# Reading a nanobody interface with a KEOPS subunit

The target is a KEOPS complex subunit from the TACK group of archaea: MITANIKISTPNKATSKSLVASVQPDNLNMKGLKVKGQALDHSASFSLEFGGKIETFIFTLDDLLRCLQAAKETLEKVSN

The starting binder is a nanobody: QVQLVETGGGLVQAGGSLRLSCATSGFDISTYLTGWYRQAPGKERELVASIMRLDAKIYADSVKGRFTISRDNAKNTISLEMNSLKPDDTAVYYCNIRSYERRGDTNWGQGTQVTVSS

In silico complex, binder last:
Amino acid sequence: MITANIKISTPNKATSKSLVASVQPDNLNMKGLKVKGQALDHSASFSLEFGGKIETFIFTLDDLLRCLQAAKETLEKVSN
Amino acid sequence: QVQLVETGGGLVQAGGSLRLSCATSGFDISTYLTGWYRQAPGKERELVASIMRLDAKIYADSVKGRFTISRDNAKNTISLEMNSLKPDDTAVYYCNIRSYERRGDTNWGQGTQVTVSS
Repeated sequence: MITANIKISTPNKATSKSLVASVQPDNLNMKGLKVKGQALDHSASFSLEFGGKIETFIFTLDDLLRCLQAAKETLEKVSN
Repeated sequence: QVQLVETGGGLVQAGGSLRLSCATSGFDISTYLTGWYRQAPGKERELVASIMRLDAKIYADSVKGRFTISRDNAKNTISLEMNSLKPDDTAVYYCNIRSYERRGDTNWGQGTQVTVSS
């Protein structure tokens, strides 16, 4: 079992909630990645578990991280 | 020209600490997947720790809570702080940098020996 924790800085809780909501746990779980998100005032926190090989985990996680980075950038453009 | 140079290995007693450093040149490490691997005699090379996008950090179960990976983009260095060392941590430690865009494009250092005596 491979585990990871991610904390993404955000300007406010609304952005944190939107980032957590942008993650689709059922789709990621089909790829073998269990993700739990928590929205905090200035961060979105994610706990991750993966039961597969390390190389598959790295690329699966990088795909998720790319999506989160894009979502964060979009949300910050439309936020006050 | 890309170069990776590991330093900081050595002989240490069990329970001790070491800090490994990987000096890089020829690319911007903030845009690469970076990490540390190790290989003990007669074993396959295994992941120890990695830093990914958004500063996400991955650790092998055997080192969680004892090792800390960090990256200094201004100095182009990747570091591994190793605490509470055990004889089982004895290995050659390698710095690794790879492209997110070209999955087969990887770069390895020469390695630094870490030996933990009981």

The site combines a helix with neighboring strands. The target helix offers hydrophobic Ile54, Phe57, Ile58, Phe59, Leu61 and Leu65 beside charged Glu55, Asp62, Asp63 and Arg66, while a strand adds Ile6 and Ile8. The nanobody meets it with its three binding loops, CDR1 to CDR3, and part of its framework.

Every structure and binding outcome here comes from computation, with no experimental measurement behind it. Numbering is sequential along each chain, without an antibody scheme. Each candidate mutates the template, the best nanobody so far.

## Tyr100 to Phe, Arg103 to Asn

What happens when CDR3 gives up a hydroxyl and a positive charge?

Prediction: The candidate underperforms the starting template in silico. Tyr100 rests against target Asp62, whereas Phe100 only grazes target Arg66. Neither residue at 103 makes steady contact, and binder Arg98 loses its salt bridge to target Glu55. Weaker pairing with the target's acids may explain the decline.

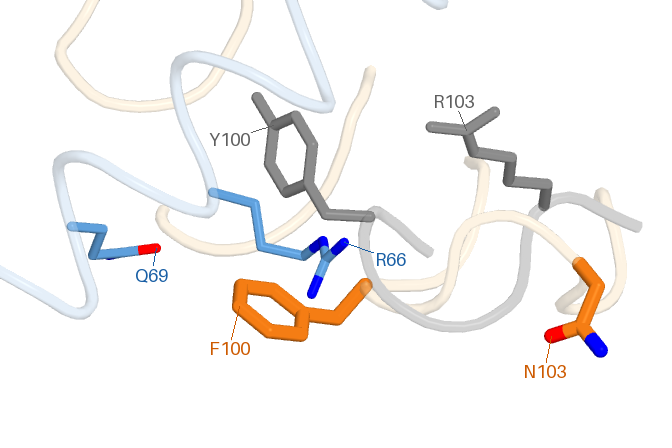
Tyr100 to Phe and Arg103 to Asn near target Arg66 and Gln69, with the old binder laid onto the new pose (old side chains gray, new orange, target blue). Here and below, any dashes link polar atoms that lie close in one sampled model; the discussion ignores those that don't recur across predictions.

## Leu33 to Ile, Lys57 to Ala

Does it matter if a CDR1 side chain branches earlier and a CDR2 side chain shrinks?

Prediction: Predicted binding is improved, and this becomes the template. Ile33 keeps leucine's contact with target Ile58 and adds Phe59 and Asp62, suggesting a closer fit to the helix. Position 57 still only brushes the strand. Binder Lys64 gains a hydrogen bond to the target Thr3 backbone, while binder Ile58 leaves target Leu61. Either mutation could be responsible.

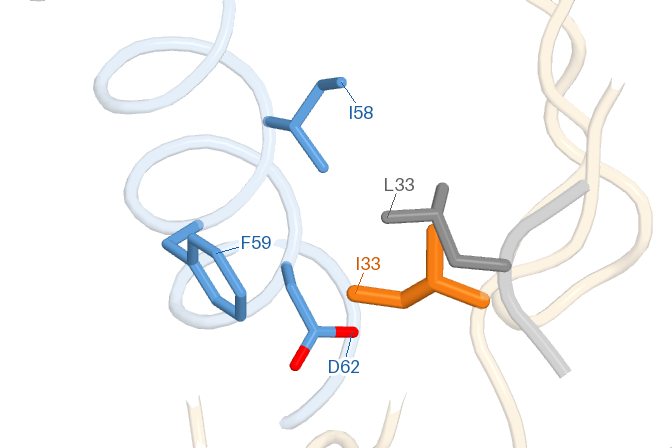
Leu33 to Ile beside target Ile58, Phe59 and Asp62.

## Ile33 to Arg, Met52 to Arg, Leu54 to Ile, Tyr100 to Lys

How does the site respond to a new positive charge in each loop, plus a reshaped leucine?

Prediction: The combination is computed to be strongly unfavorable. Both arginines form salt bridges with target Asp62, but binder Arg53 loses its own. Positions 33 and 52 surrender their packing against target Ile58, Phe59 and Leu61, binder Ile54 misses target Ile8, and Lys100 has no steady partner. The charges seem to compete for one acid at the expense of hydrophobic contact.

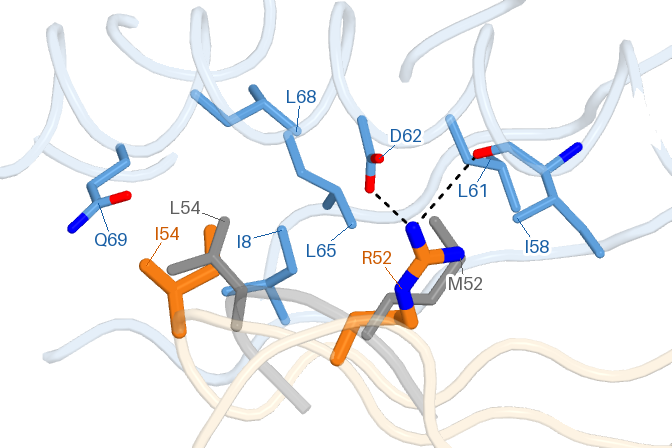
Leu54 to Ile and Met52 to Arg near target Ile8, Ile58, Leu61 and Asp62.

## Met52 to Leu, Leu54 to Phe

What if two CDR2 residues change shape but stay hydrophobic?

Prediction: Predicted binding is greatly reduced. Leu52 retains target Leu61 and Leu65 but loses methionine's contacts with Ile58 and Asp62. Phe54 trades target Leu68 for Leu65, which binder Ala56 stops touching, and binder Lys64 loses its hydrogen bond. These shifts do not single out either mutation.

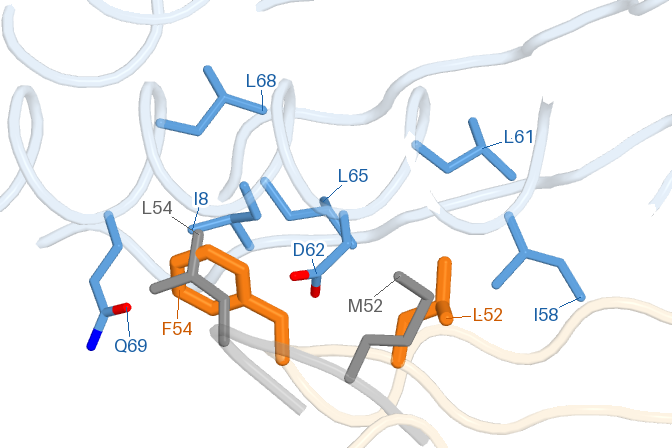
Leu54 to Phe and Met52 to Leu among target Ile8, Ile58, Leu61 and Leu65.

## Ile33 to Arg, Arg53 to Tyr

Can an arginine move from CDR2 to CDR1, leaving a ring in its place?

Prediction: This candidate underperforms by a wide margin in silico. In the template, Ile33 lies against the helix, and Arg53 pairs with target Asp62 while touching Leu65 and Arg66. Disrupting these contacts is a plausible cost, but the candidate cannot be placed reliably, so its contacts are unknown.

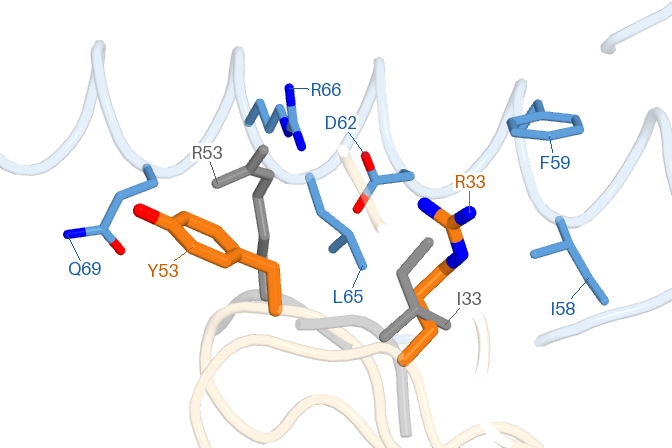
Arg53 to Tyr and Ile33 to Arg near target Phe59, Asp62 and Arg66.

## Arg53 to Leu, Ile58 to Asn

Suppose one CDR2 position turns hydrophobic and another turns polar: what follows?

Prediction: The pair is computed to be highly unfavorable, with no dependable binding geometry. Leucine cannot reproduce the salt bridge to target Asp62, and asparagine's amide is probably a poor substitute for isoleucine against target Phe57.

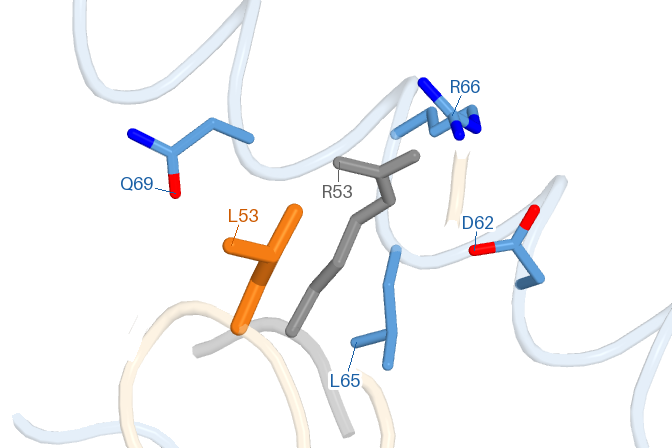
Arg53 to Leu beside target Asp62, Leu65, Arg66 and Gln69.

## Met52 to Lys, Ala57 to Asp, Ser99 to Trp, Arg103 to Tyr

What do charges in CDR2 and aromatic rings in CDR3 bring?

Prediction: Predicted binding is sharply reduced, and the new pose is uncertain. In this template, Met52 covers target Ile58, Leu61, Asp62 and Leu65, while Arg103 touches target Phe59 and pairs with Asp63. Positions 57 and 99 make only glancing contact. Burying a lysine charge may be costly, though any of the mutations could contribute.

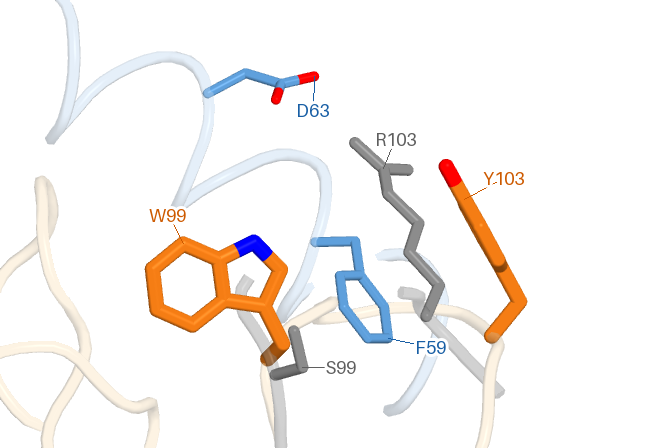
Arg103 to Tyr and Ser99 to Trp, laid onto the earlier design's pose, near target Phe59 and Asp63.

## Arg53 to Tyr, Leu54 to Trp

How do adjacent aromatic residues fare in CDR2?

Prediction: They underperform the template severely in silico, and no trustworthy pose emerges. Tyrosine removes the charge that pairs with target Asp62. Tryptophan may also be too large for the space Leu54 occupies among target Ile8, Leu68 and Gln69.

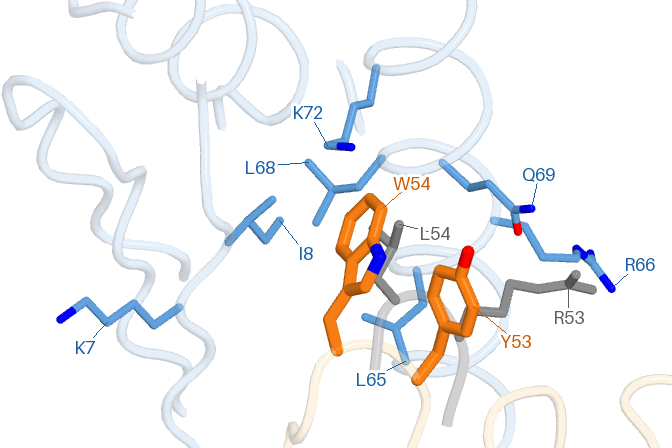
Leu54 to Trp and Arg53 to Tyr near target Ile8, Leu65, Arg66 and Leu68.

## Ile33 to Phe, Leu54 to Asn, Ile58 to Thr, Tyr100 to Phe

What if CDR2 becomes more polar while the other loops each take a phenylalanine?

Prediction: Computed binding is much reduced. Asn54 and Thr58 put polar groups where the template meets target Ile8, Leu68 and Phe57, plausibly weakening hydrophobic packing. Both phenylalanines replace residues touching target Asp62. The new geometry is too uncertain to say more.

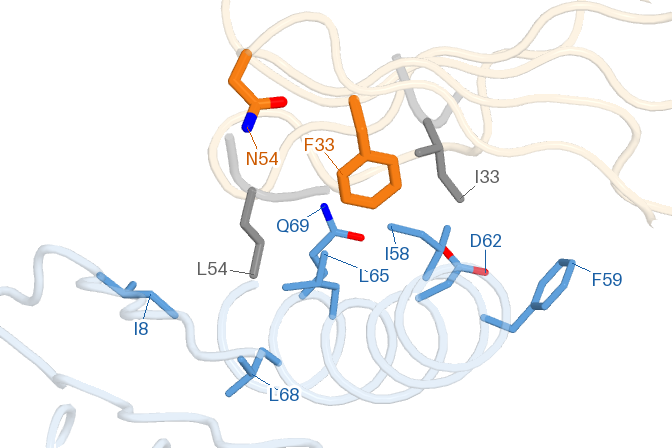
Ile33 to Phe and Leu54 to Asn near target Ile8, Phe59, Asp62 and Leu68.

## Ile33 to Arg, Leu54 to Ile, Ile58 to Thr, Ser99 to Arg

Do arginines in CDR1 and CDR3, with isoleucine and threonine in CDR2, suit this surface?

Prediction: The set is computed to be very unfavorable and yields no reliable pose. Binder Ile33 and Ile58, which lie against target Phe59 and Phe57 respectively, become charged or polar, a likely penalty. The effects at positions 54 and 99 cannot be separated from theirs.

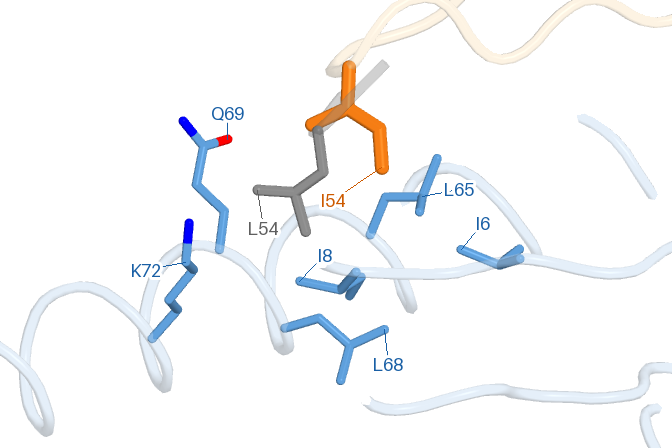
Leu54 to Ile among target Ile6, Ile8, Leu65 and Leu68.

## Arg53 to Lys, Ile58 to Asp

What comes of exchanging one base for another in CDR2 and adding an acid?

Prediction: Predicted binding is heavily reduced, with the pose unresolved. Lysine could in principle still pair with target Asp62. Aspartate, however, would face target Phe57, and stripping water from a charge beside a nonpolar ring is usually expensive. Both mutations remain suspects.

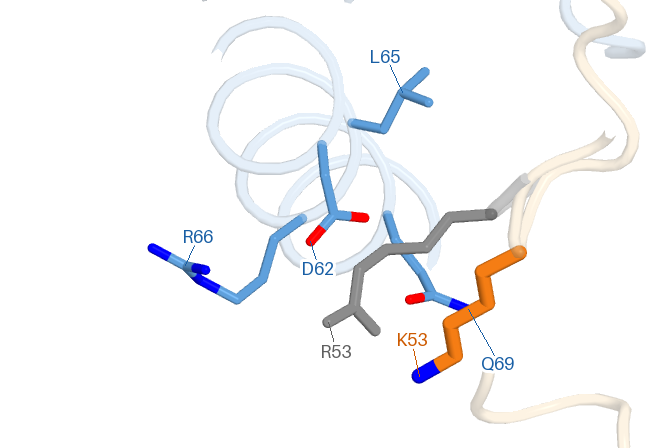
Arg53 to Lys, laid onto the earlier design's pose, near target Asp62, Leu65 and Arg66.

## Ile33 to Met, Arg53 to Lys, Tyr100 to Phe, Arg103 to Lys

What is the effect of four conservative mutations across the loops?

Prediction: The candidate underperforms greatly in silico. Lys53 keeps the salt bridge to target Asp62, and the Phe100 backbone gains a hydrogen bond to target Arg66. But Met33 holds only target Ile58, Lys103 loses target Phe59 and Asp63, and binder Met52 leaves target Ile58. Preserving chemical class apparently need not preserve fit.

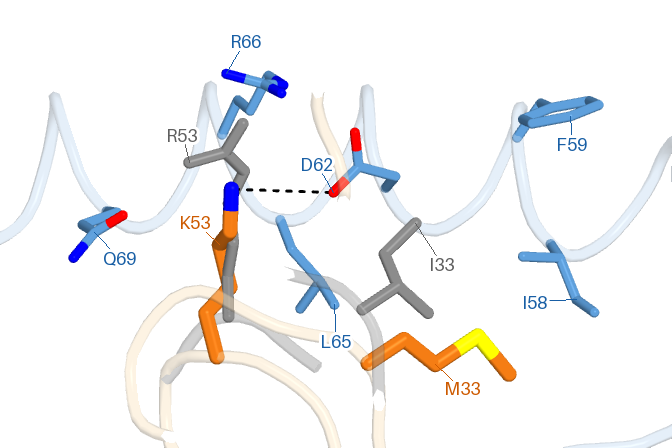
Arg53 to Lys and Ile33 to Met beside target Ile58, Phe59, Asp62 and Arg66.

## Leu54 to Phe, Ala56 to Thr

How does extra CDR2 bulk sit between the target's strand and helix?

Prediction: The pair is computed to be favorable and enters the template. Phe54 keeps target Ile8 and Gln69 and exchanges Leu68 for Leu65. Thr56 touches target Leu61 and Leu65, where alanine touches Ile6 and Leu65. Binder Leu47 and Ile58 also gain helix contacts, although Arg98 leaves target Phe59.

Phe54 also appears in the unfavorable pairing with Leu52, so its company matters. Here the two larger side chains may fill the groove more completely.

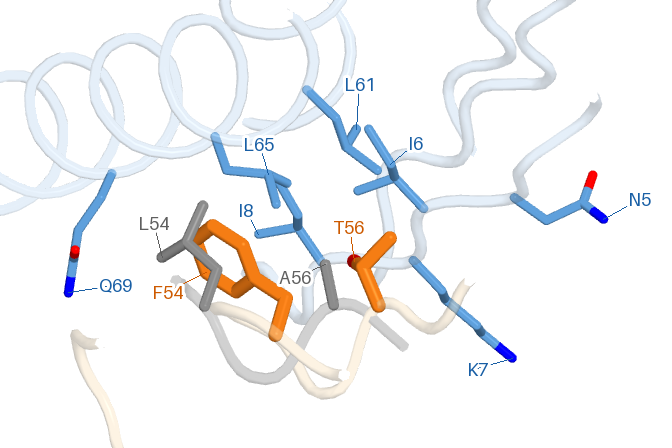
Leu54 to Phe and Ala56 to Thr among target Ile6, Ile8, Leu61 and Leu65.

## Ile58 to Val, Tyr59 to His, Tyr100 to Arg, Arg103 to Tyr

What happens when two CDR2 residues shrink and CDR3 swaps a tyrosine and an arginine?

Prediction: This candidate outperforms the template in silico and replaces it. Tyr100, by now resting on target Phe59, gives way to an arginine that forms a salt bridge with target Asp63 and lies against Arg66. Engaging a second acid may help, though no mutation is isolated.

Val58 retains target Ile54 and Phe57, His59 remains peripheral, and position 103 has no steady contact before or after. Binder Asp61 gains a hydrogen bond to the target Met1 backbone, while Ile33 loses target Ile58.

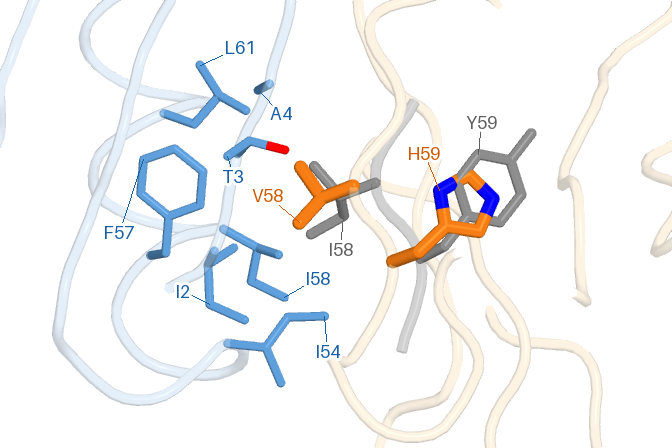
Ile58 to Val and Tyr59 to His near target Ile2, Ile54 and Phe57.

## Asp28 to Ile, Thr34 to Asn, Met52 to Leu, Ala57 to Lys

Do three peripheral mutations and a central one shift the balance?

Prediction: Predicted binding is essentially unchanged, and the template stays. CDR1 positions 28 and 34 make no steady contact, and 57 only skims the strand. Leu52 loses target Ile58, but binder Val58 picks it up, which may explain why leucine is tolerated in this setting.

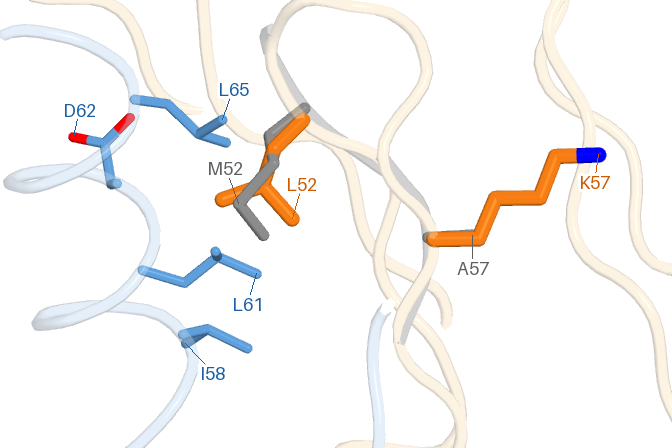
Met52 to Leu and Ala57 to Lys with target Ile58, Leu61, Asp62 and Leu65.

## Thr56 to Tyr, Arg100 to Lys

What about a ring in CDR2 and a different base in CDR3?

Prediction: Together they are computed to be strongly unfavorable. Tyr56 keeps target Ile6 and Leu61, both touched by this template's threonine, but loses Leu65. Lys100 still pairs with target Asp63, yet its charge lies near target Arg66. Binder Val58 leaves target Phe57, and binder Asp61 loses its hydrogen bond. Crowding, repulsion or both could be responsible.

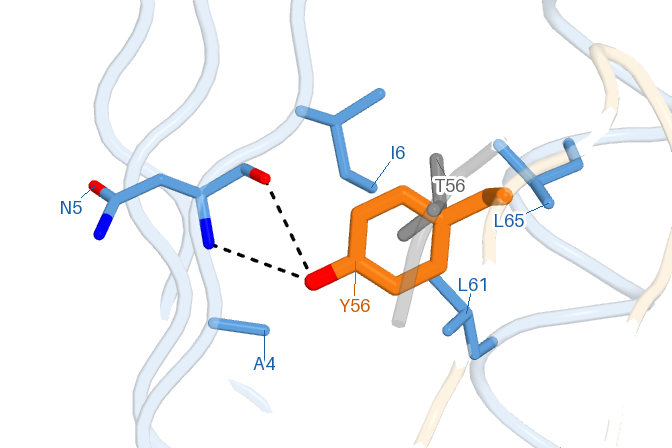
Thr56 to Tyr among target Ile6, Leu61 and Leu65.

## The resulting design and what the target wants

The best design overall carries Leu33 to Ile, Leu54 to Phe, Ala56 to Thr, Lys57 to Ala, Ile58 to Val, Tyr59 to His, Tyr100 to Arg and Arg103 to Tyr. It far outperforms the starting nanobody in silico, with a confidently modelled interface.

Its sequence is: QVQLVETGGGLVQAGGSLRLSCATSGFDISTYITGWYRQAPGKERELVASIMRFDTAVHADSVKGRFTISRDNAKNTISLEMNSLKPDDTAVYYCNIRSRERYGDTNWGQGTQVTVSS

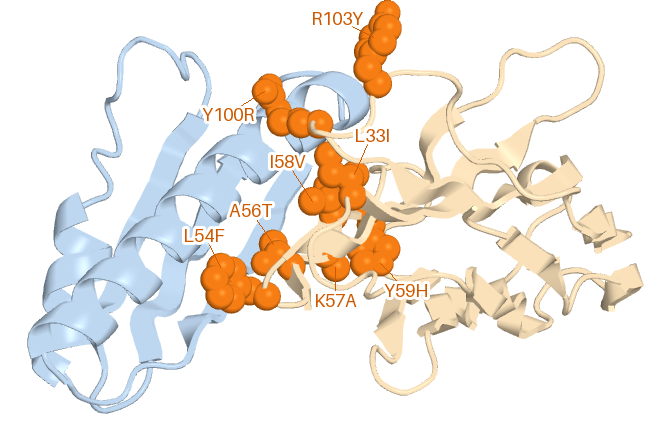
The final complex, with the target pale blue, the binder pale orange and side chains that differ from the start as orange spheres.

The predictions favor a largely hydrophobic core built on CDR2. Binder Met52 covers target Ile58, Leu61 and Leu65, with leucine tolerated in one setting only. Phe54 and a compact Thr56 bridge strand and helix. Valine or isoleucine at binder position 58 meets target Phe57, while Ile33 and framework Leu47 extend the packing along the helix.

Beside that core, the predictions favor a separate partner for each charge: binder Arg53 for target Asp62, Arg100 for target Asp63, and Glu101 for target Arg66.

They disfavor candidates with positive charge at binder position 33 or 52, a polar residue at 58, tyrosine at 56, or any tested replacement of Arg53. Because these mutations always come with others, each warning is an inference. The pattern suggests keeping the hydrophobic patch covered with closely fitting side chains and placing charges around its edge.